Student: The target is a probable chorismate pyruvate-lyase from Betaproteobacteria, and the binder is a 64-residue minibinder.
Target: MRNLNRKAGAPDAGGWQARLDPAMGGYRPWLAETGSLTARIQRACPREAPFAVRLLNQGHGRPCADEYPVLPLRAARLVQVREVLLQSGSRPVVFAHTVALERGRRLLERAGGRSLGGLLFSDPLVLAGPHHYRCLNARDRLYRHALPWCGDTAPRRLWARRALFQRGRGLLLVTEVFLPAILDLNQP
Starting binder: MIRFESVFELLNFLIRRLGFSRSDALEAERKYRKYKKKGPESAFFAIFLFVLEVQERRRRRRRR

The predicted pose of the binder on its target:
């Protein structure tokens, strides 16, 4: 039995954590997925609302504030940014935000209108770091960008996970924001 | 895809599967320790950047 007061130590800068959190609730099975999240969502979609990917934007952009501490020393430079929705039919269940450095733009181009996560998972030459998690709030740019896709639900918090990926000369930081509709998919 | 949960796993992979020399692997560990103070994600990113540097050096030595 752990002493709850031991959490009073200094929190990590940026608020991204390595451990799963009981506060994740029904999101936890999704956040904890170590296999292909894309495949898991696909299997959970009902037949009348099949899995779909919706490309929102792709091009030059600036990293989010909490991405700069992770990225290389040239944090102020423009990077390639890709944002998509993973959907069940027309219902968004994940908002994905990818930052690409070096030759990672080519991986974004290869994905086209498909799931980048699926592409990365199936590629034996991709190296991935561990997932880190954050409970996003209105101060986070990704919360604000994801909120329009939450339907009529107005959540004060959104759970996100992110991981670093490398494929050849490409470096990617992929962040996935889990939307309330994902809780309606067929999952325990 | 291969996911690493620790720097130890990653360093072993660099040596055994990517053929990094012991000195390159030790430099990768040094970069990890340097960047670990900024957070574990930054440390992994620093190692991934170093992997790119080593692979580029290998390409130059082979002459295109």
């Amino acid at each position: 039995m752990r002493n709850l007061n031991r959490k009073a130590g200094a929190p990590d800068a940026g608020g991204w954590q390595a451990r799963l959190d009981p506060a994740m609730g029904g999101y936890r099975p999704w956040l904890a997925e170590t296999g292909s999240l894309t495949a898991r969502i696909q299997r959970a979609c009902p037949r009348e609302a099949p899995f779909a990917v919706r490309l929102l934007n792709q091009g030059h952009g600036r990293p989010c504030a909490d991405e700069y501490p992770v990225l290389p020393l040239r944090a102020a430079r423009l990077v390639q940014v890709r944002e998509v929705l993973l959907q069940s039919g027309s219902r968004p269940v994940v908002f994905a935000h990818t930052v690409a450095l070096e030759r990672g733009r080519r991986l974004l181009e290869r994905a086209g209108g498909r799931s980048l996560g699926g592409l990365l998972f199936s590629d034996p030459l991709v190296l991935a770091g561990p997932h880190h998690y954050r409970c996003l709030n209105a101060r986070d740019r990704l919360y604000r960008h994801a909120l329009p896709w939450c339907g009529d639900t107005a959540p004060r918090r959104l759970w996100a996970r992110r991981a670093l990926f490398q494929r050849g000369r490409g470096l990617l930081l992929v962040t996935e924001v889990f939307l309330p509709a994902i809780l309606d998919l067929n999952q325990p | 895809m291969i996911r690493f949960e620790s720097v130890f796993e990653l360093l072993n992979f660099l040596i055994r599967r990517l053929g990094f020399s012991r000195s390159d692997a030790l430099e990768a560990e040094r970069k990890y320790r340097k960047y670990k103070k900024k957070g574990p994600e930054s440390a992994f990113f620093a190692i991934f950047l170093f992997v790119l540097e080593v692979q580029e050096r290998r390409r130059r030595r082979r002459r295109r």
Every structure and outcome here is computed: a structure prediction model's interface score, not an assay, decides whether a mutation counts as better or worse.
Take M1L/I2L/L52Y first. M1 and I2 sit in the binder's N-terminal loop, L52 on helix 3. What happens?

Tutor: The triple mutant is far less likely to bind, by the model, so the parent sequence stays as it is. L1 still packs on target L120, F121, V126, A128 and F165, but of M1's backbone H-bonds with F121 and D123 it keeps only the one with D123. L2 keeps its backbone H-bonds with V126 and A128. L52 packs on target Q166, R169 and L171, while Y52 reaches only R169. Tyrosine's bulk may fit poorly there, though the three changes can't be separated.

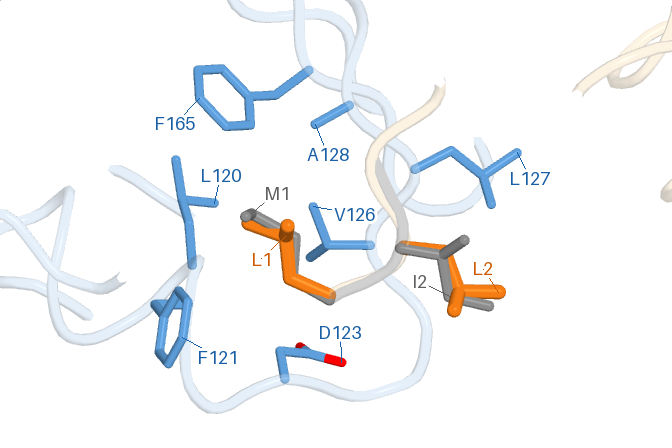
Close-up of M1L and I2L, with the old side chains gray, the new ones orange and target residues, including L120, F121, V126 and F165, blue. Here and below, any dashes link polar atoms that lie close in one sampled model; the text counts only contacts that most of the models share.

Student: Next is F13Y/E41K/S42E, with F13 on helix 1 and the other two on helix 3. How does it fare?

Tutor: It underperforms the parent badly in silico, and is dropped. E41 forms a salt bridge with target R162 and packs on V70 and H132; K41 keeps only V70. S42 H-bonds to the backbone of target P69, and E42 has no steady contact. Y13 stays on L127 and adds an H-bond to the backbone of L125. The whole pose also shifts. One likely factor is charge: lysine would repel R162, where glutamate attracts it.

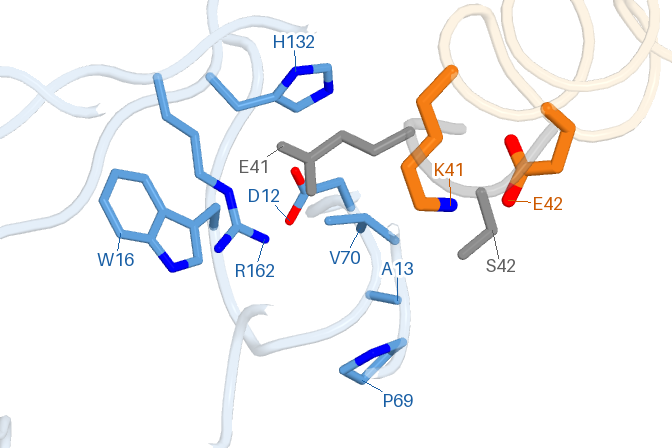
Close-up of E41K and S42E, with target residues including P69, V70, H132 and R162.

Student: What about K36Y/L49R? K36 is on helix 2 and touches nothing steadily; L49 is on helix 3, against target L171.

Tutor: This pair is predicted to bind more tightly, and both mutations join the parent sequence. Y36 now packs on target A10, and R49 still packs on L171, perhaps through the long greasy part of its side chain. Elsewhere, P40 loses H132 and V51 loses Q166, so the contacts don't fully explain the gain, and they don't say which mutation earns it.

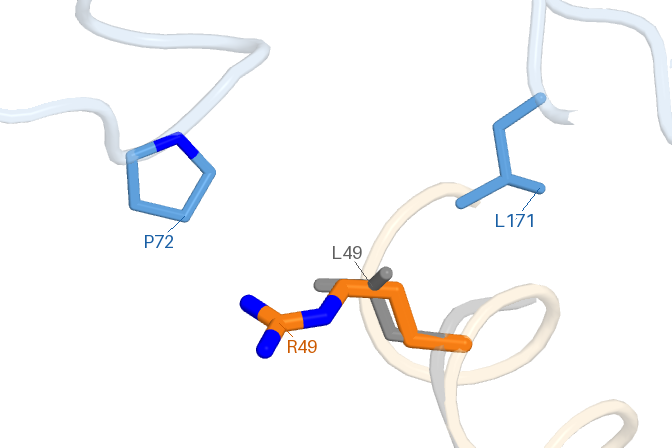
Close-up of L49R, with target residues P72 and L171.

Student: Now I2Y/F45M/R59W: the N-terminal loop again, plus two helix 3 positions. F45 packs on target L71, P72, L101, L164 and L171, and R59 lies near R169, a like charge. Does it help?

Tutor: No, the model ranks it far below the parent, which is kept. Y2 holds its backbone H-bonds and adds L127, M45 touches only L164, and W59 packs on R169. But the pose moves, costing F4 its backbone H-bond with target A128 and E41 its salt bridge with R162. Those losses plausibly matter, but no single mutation can be blamed.

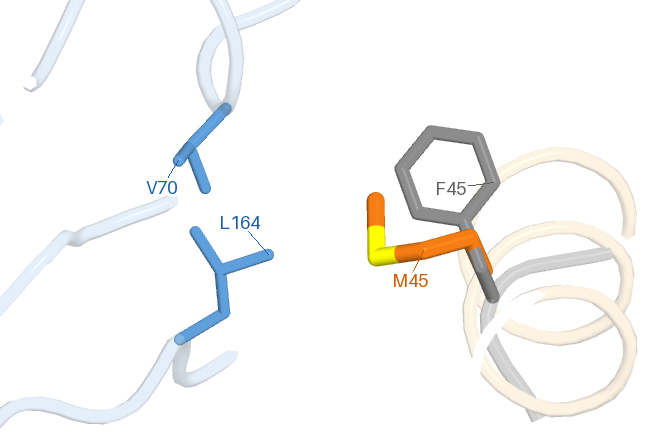
Close-up of F45M, the old binder laid onto the new pose, with target residues V70 and L164.

Student: I2K/E29V puts a charge in the N-terminal loop and removes one from helix 2. Better or worse?

Tutor: Worse: it is predicted to bind more weakly, and the parent stands. K2 keeps the backbone H-bonds with target V126 and A128, and position 29 has no steady contact before or after. The pose shifts again, and F4's H-bond with A128 and E41's salt bridge with R162 both disappear, while F4 and F13 pick up new packing. A charged lysine may sit uneasily beside greasy V126 and L127.

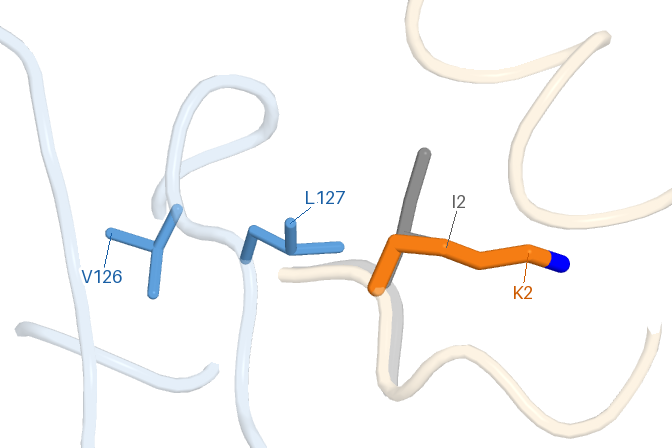
Close-up of I2K, with target residues V126 and L127.

Student: And K37S/E41M/L52S? K37, on helix 2, has no steady contact; the other two are on helix 3.

Tutor: That one outperforms the parent in silico, so all three mutations are carried forward. M41 gives up the salt bridge with R162 but packs on target V70, H132, R162 and L164, and its backbone H-bonds to D12. S52 trades L52's packing for H-bonds to Q166 and to the backbone of G168. S37 still touches nothing. A polar side chain probably suits that end of the site, but the gain belongs to the set.

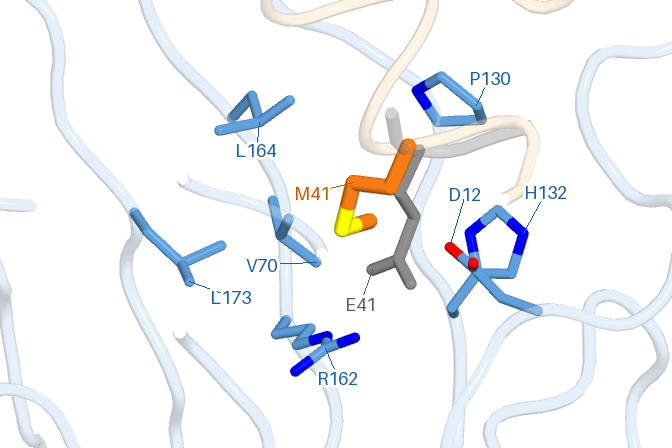
Close-up of E41M, with target residues including D12, V70, H132, R162 and L164.

Student: Then S42M/R49F, two greasy side chains on helix 3. R49 now has a salt bridge with target E102 as well as packing on L171.

Tutor: The model makes this far less likely to bind, and neither mutation is kept. M42 packs on target V70, L71 and P72, but S42's H-bond to the backbone of P69 is gone. F49 packs on E102 and L171 without the salt bridge. S52 also loses both its H-bonds. Methionine can't replace serine's H-bond, which may be part of the cost; S42E loses the same bond and comes in another poor set.

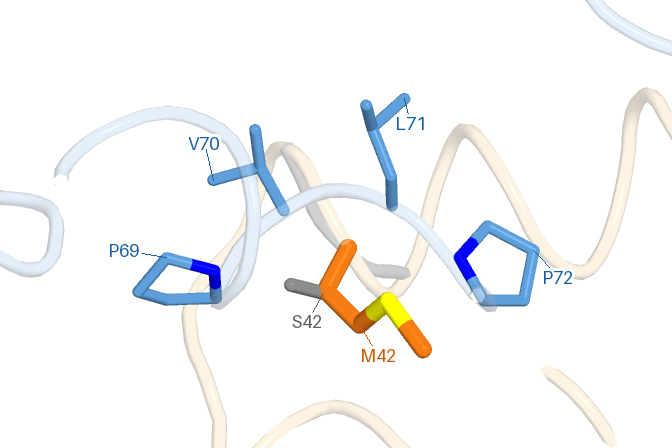
Close-up of S42M, with target residues P69, V70, L71 and P72.

Student: S6Q/Y32K/E56R spreads out: S6 in the loop, grazing target residues L4 to K7, Y32 on helix 2 against L4, and E56 on helix 3 against R169.

Tutor: It falls far short of the parent in the predictions, and is set aside. All three new side chains end up without steady target contact, and the pose shifts, with R3 losing A128. Lysine lacks the aromatic ring that Y32 lays on L4, which may hurt, but the set doesn't isolate it.

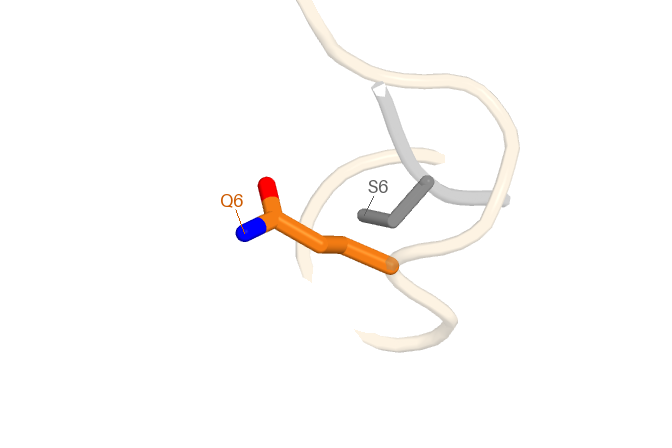
Close-up of S6Q, the old binder laid onto the new pose, with no target residue close enough to be drawn.

Student: How about V7L/Q55Y? V7, on helix 1, packs on target L4; Q55, on helix 3, H-bonds to Q166.

Tutor: By the model it is less likely to bind, so the parent is unchanged. L7 loses L4, as does E29 on helix 2. Y55 packs on G168 instead of H-bonding to Q166. Giving up that polar match is a plausible cost, though V7L may contribute.

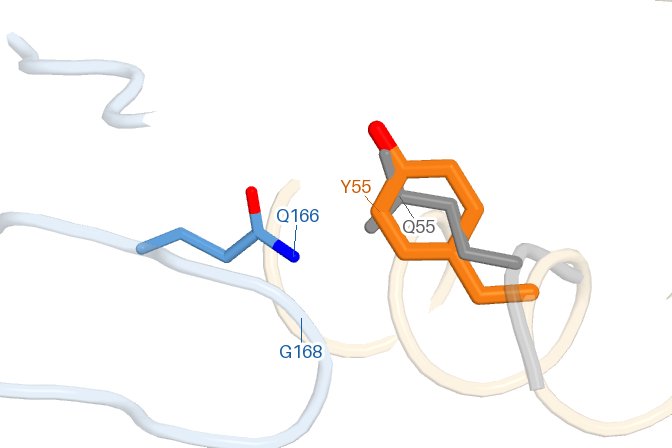
Close-up of Q55Y, with target residues Q166 and G168.

Student: M1W/F4Y/F48A changes two loop residues and one on helix 3. F48 packs on target L127, A128, G129, L164, F165 and Q166.

Tutor: The outcome is much worse, and the parent remains. The model can't settle on a trustworthy pose, so there are no new contacts to read. Alanine is far smaller than phenylalanine and could leave a hole where F48 sits, but M1W and F4Y are changed too.

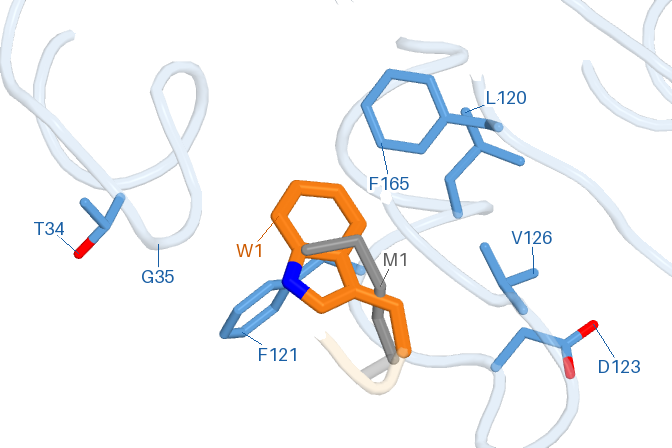
Close-up of M1W, with target residues including L120, F121, D123, V126 and F165.

Student: S23E/P40V/F45M brings F45M back in new company. S23 is on helix 2, free of the target; P40, on helix 3, packs on target A8, A10 and D12.

Tutor: This time the set is predicted to bind more tightly, and all three mutations enter the parent sequence. Yet contacts thin out: V40 only grazes A8, D12, P130 and H132, and M45 keeps P72 and L164 but loses L71, L101 and L171. E23 still touches nothing, while R49 gains P72. The contacts don't explain the improvement.

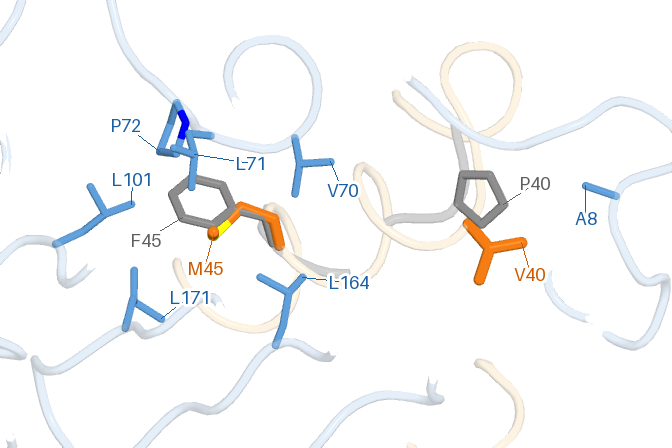
Close-up of F45M and P40V, with target residues including A8, L71, P72, L164 and L171.

Student: What does E29K/F44Y/R49K do? E29 now packs on target M1 and L4, and F44, on helix 3, on G129 and P130.

Tutor: Essentially nothing: the prediction is level with the parent, which stays. K29 loses its contacts, Y44 keeps both of F44's, and K49 keeps P72 and L171 but not the salt bridge with E102. The aromatic ring retained at 44 probably helps preserve that packing.

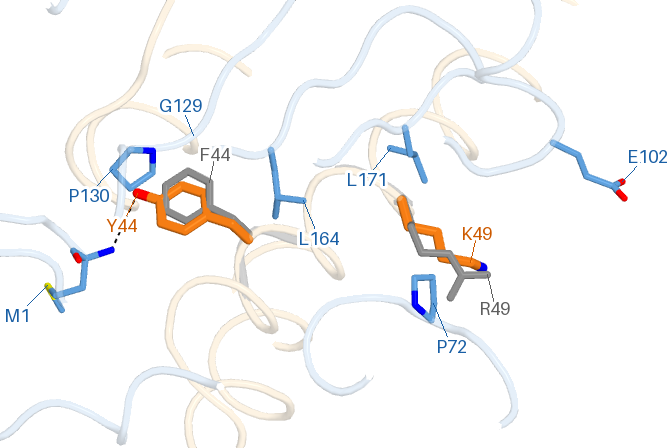
Close-up of F44Y and R49K, with target residues including P72, E102, G129, P130 and L171.

Student: M41E/M45Y/R49E puts two acids and an aromatic on helix 3. Does that change the ranking?

Tutor: Not noticeably, so the parent is retained. E41 regains the salt bridge with target R162 but loses L164 and the backbone H-bond to D12. Y45 packs on L71, P72, L164 and L171. E49 swaps E102 for a salt bridge with R103. Opposite charges nearby probably let position 49 work with either sign.

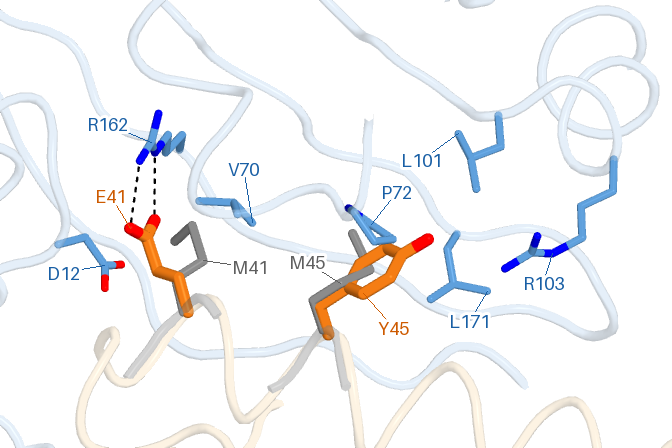
Close-up of M41E and M45Y, with target residues including D12, V70, P72, R162 and L171.

Student: And V40L/R49E/Q55N, all on helix 3?

Tutor: Again the model sees no real difference, and nothing is carried forward. L40 packs on target P130 and H132, E49 pairs with R103 and touches P72, and N55 H-bonds to the backbone of G168 rather than to Q166. Asparagine is still polar, which may be why this swap is tolerated.

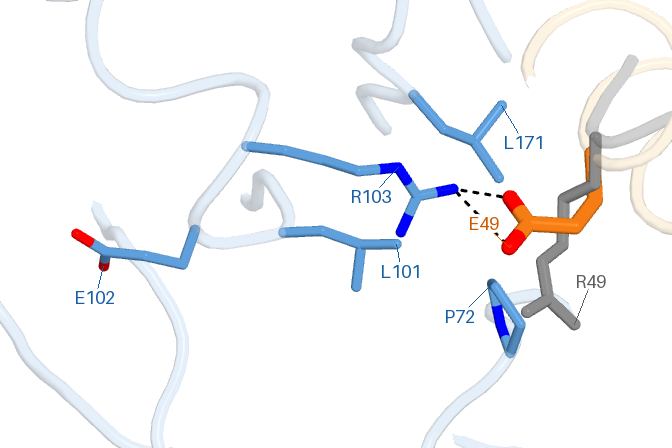
Close-up of R49E, with target residues including P72, E102, R103 and L171.

Student: E29K/V51E repeats E29K and adds an acid on helix 3, where V51 grazes target L127 and Q166.

Tutor: It is predicted to bind more weakly, and is rejected. K29 again loses M1 and L4. E51 H-bonds to Q166, but S52 and Q55 both lose theirs to that residue. E51 may simply be displacing them. E29K sits in an earlier set that changes nothing, so suspicion leans towards V51E, without proof.

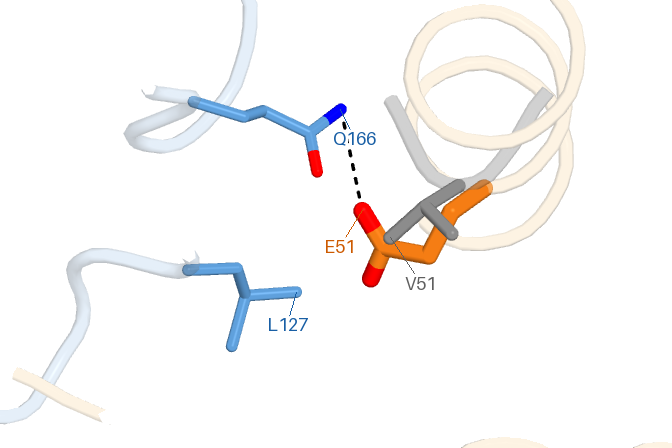
Close-up of V51E, with target residues L127 and Q166.

Student: So which design comes out on top?

Tutor: The parent sequence as it stands after S23E/P40V/F45M, which the model ranks far above the start. It carries S23E, K36Y, K37S, P40V, E41M, F45M, L49R and L52S.
Final binder: MIRFESVFELLNFLIRRLGFSREDALEAERKYRKYYSKGVMSAFMAIFRFVSEVQERRRRRRRR

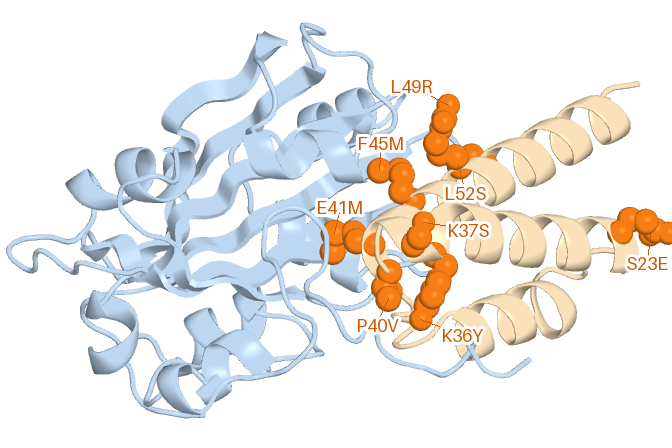
The whole final complex, target pale blue and binder pale orange, with the side chains that differ from the start as orange spheres.

Student: What does this target want from a binder, then?

Tutor: The predictions favor a greasy N-terminal loop: M1 against L120, F121, V126 and F165, with the backbones of I2 and F4 pairing with the target strand-like, through V126 and A128. Every set that alters M1 or I2 does worse, though always in company. On helix 3, they favor a large aromatic at 48, an aromatic at 44, and methionine or an aromatic at 45. Position 41 accepts methionine or glutamate, but lysine beside R162 looks risky. Keep a small polar serine at 42 for the backbone of P69, and at 52 for Q166 and G168; at 55, glutamine or asparagine serves. Position 49 tolerates arginine, lysine or glutamate, while phenylalanine appears only in a poor set. Keep Y32 on L4, and be wary of an acid at 51. Since mutations are tested in groups, these are leanings, not rules.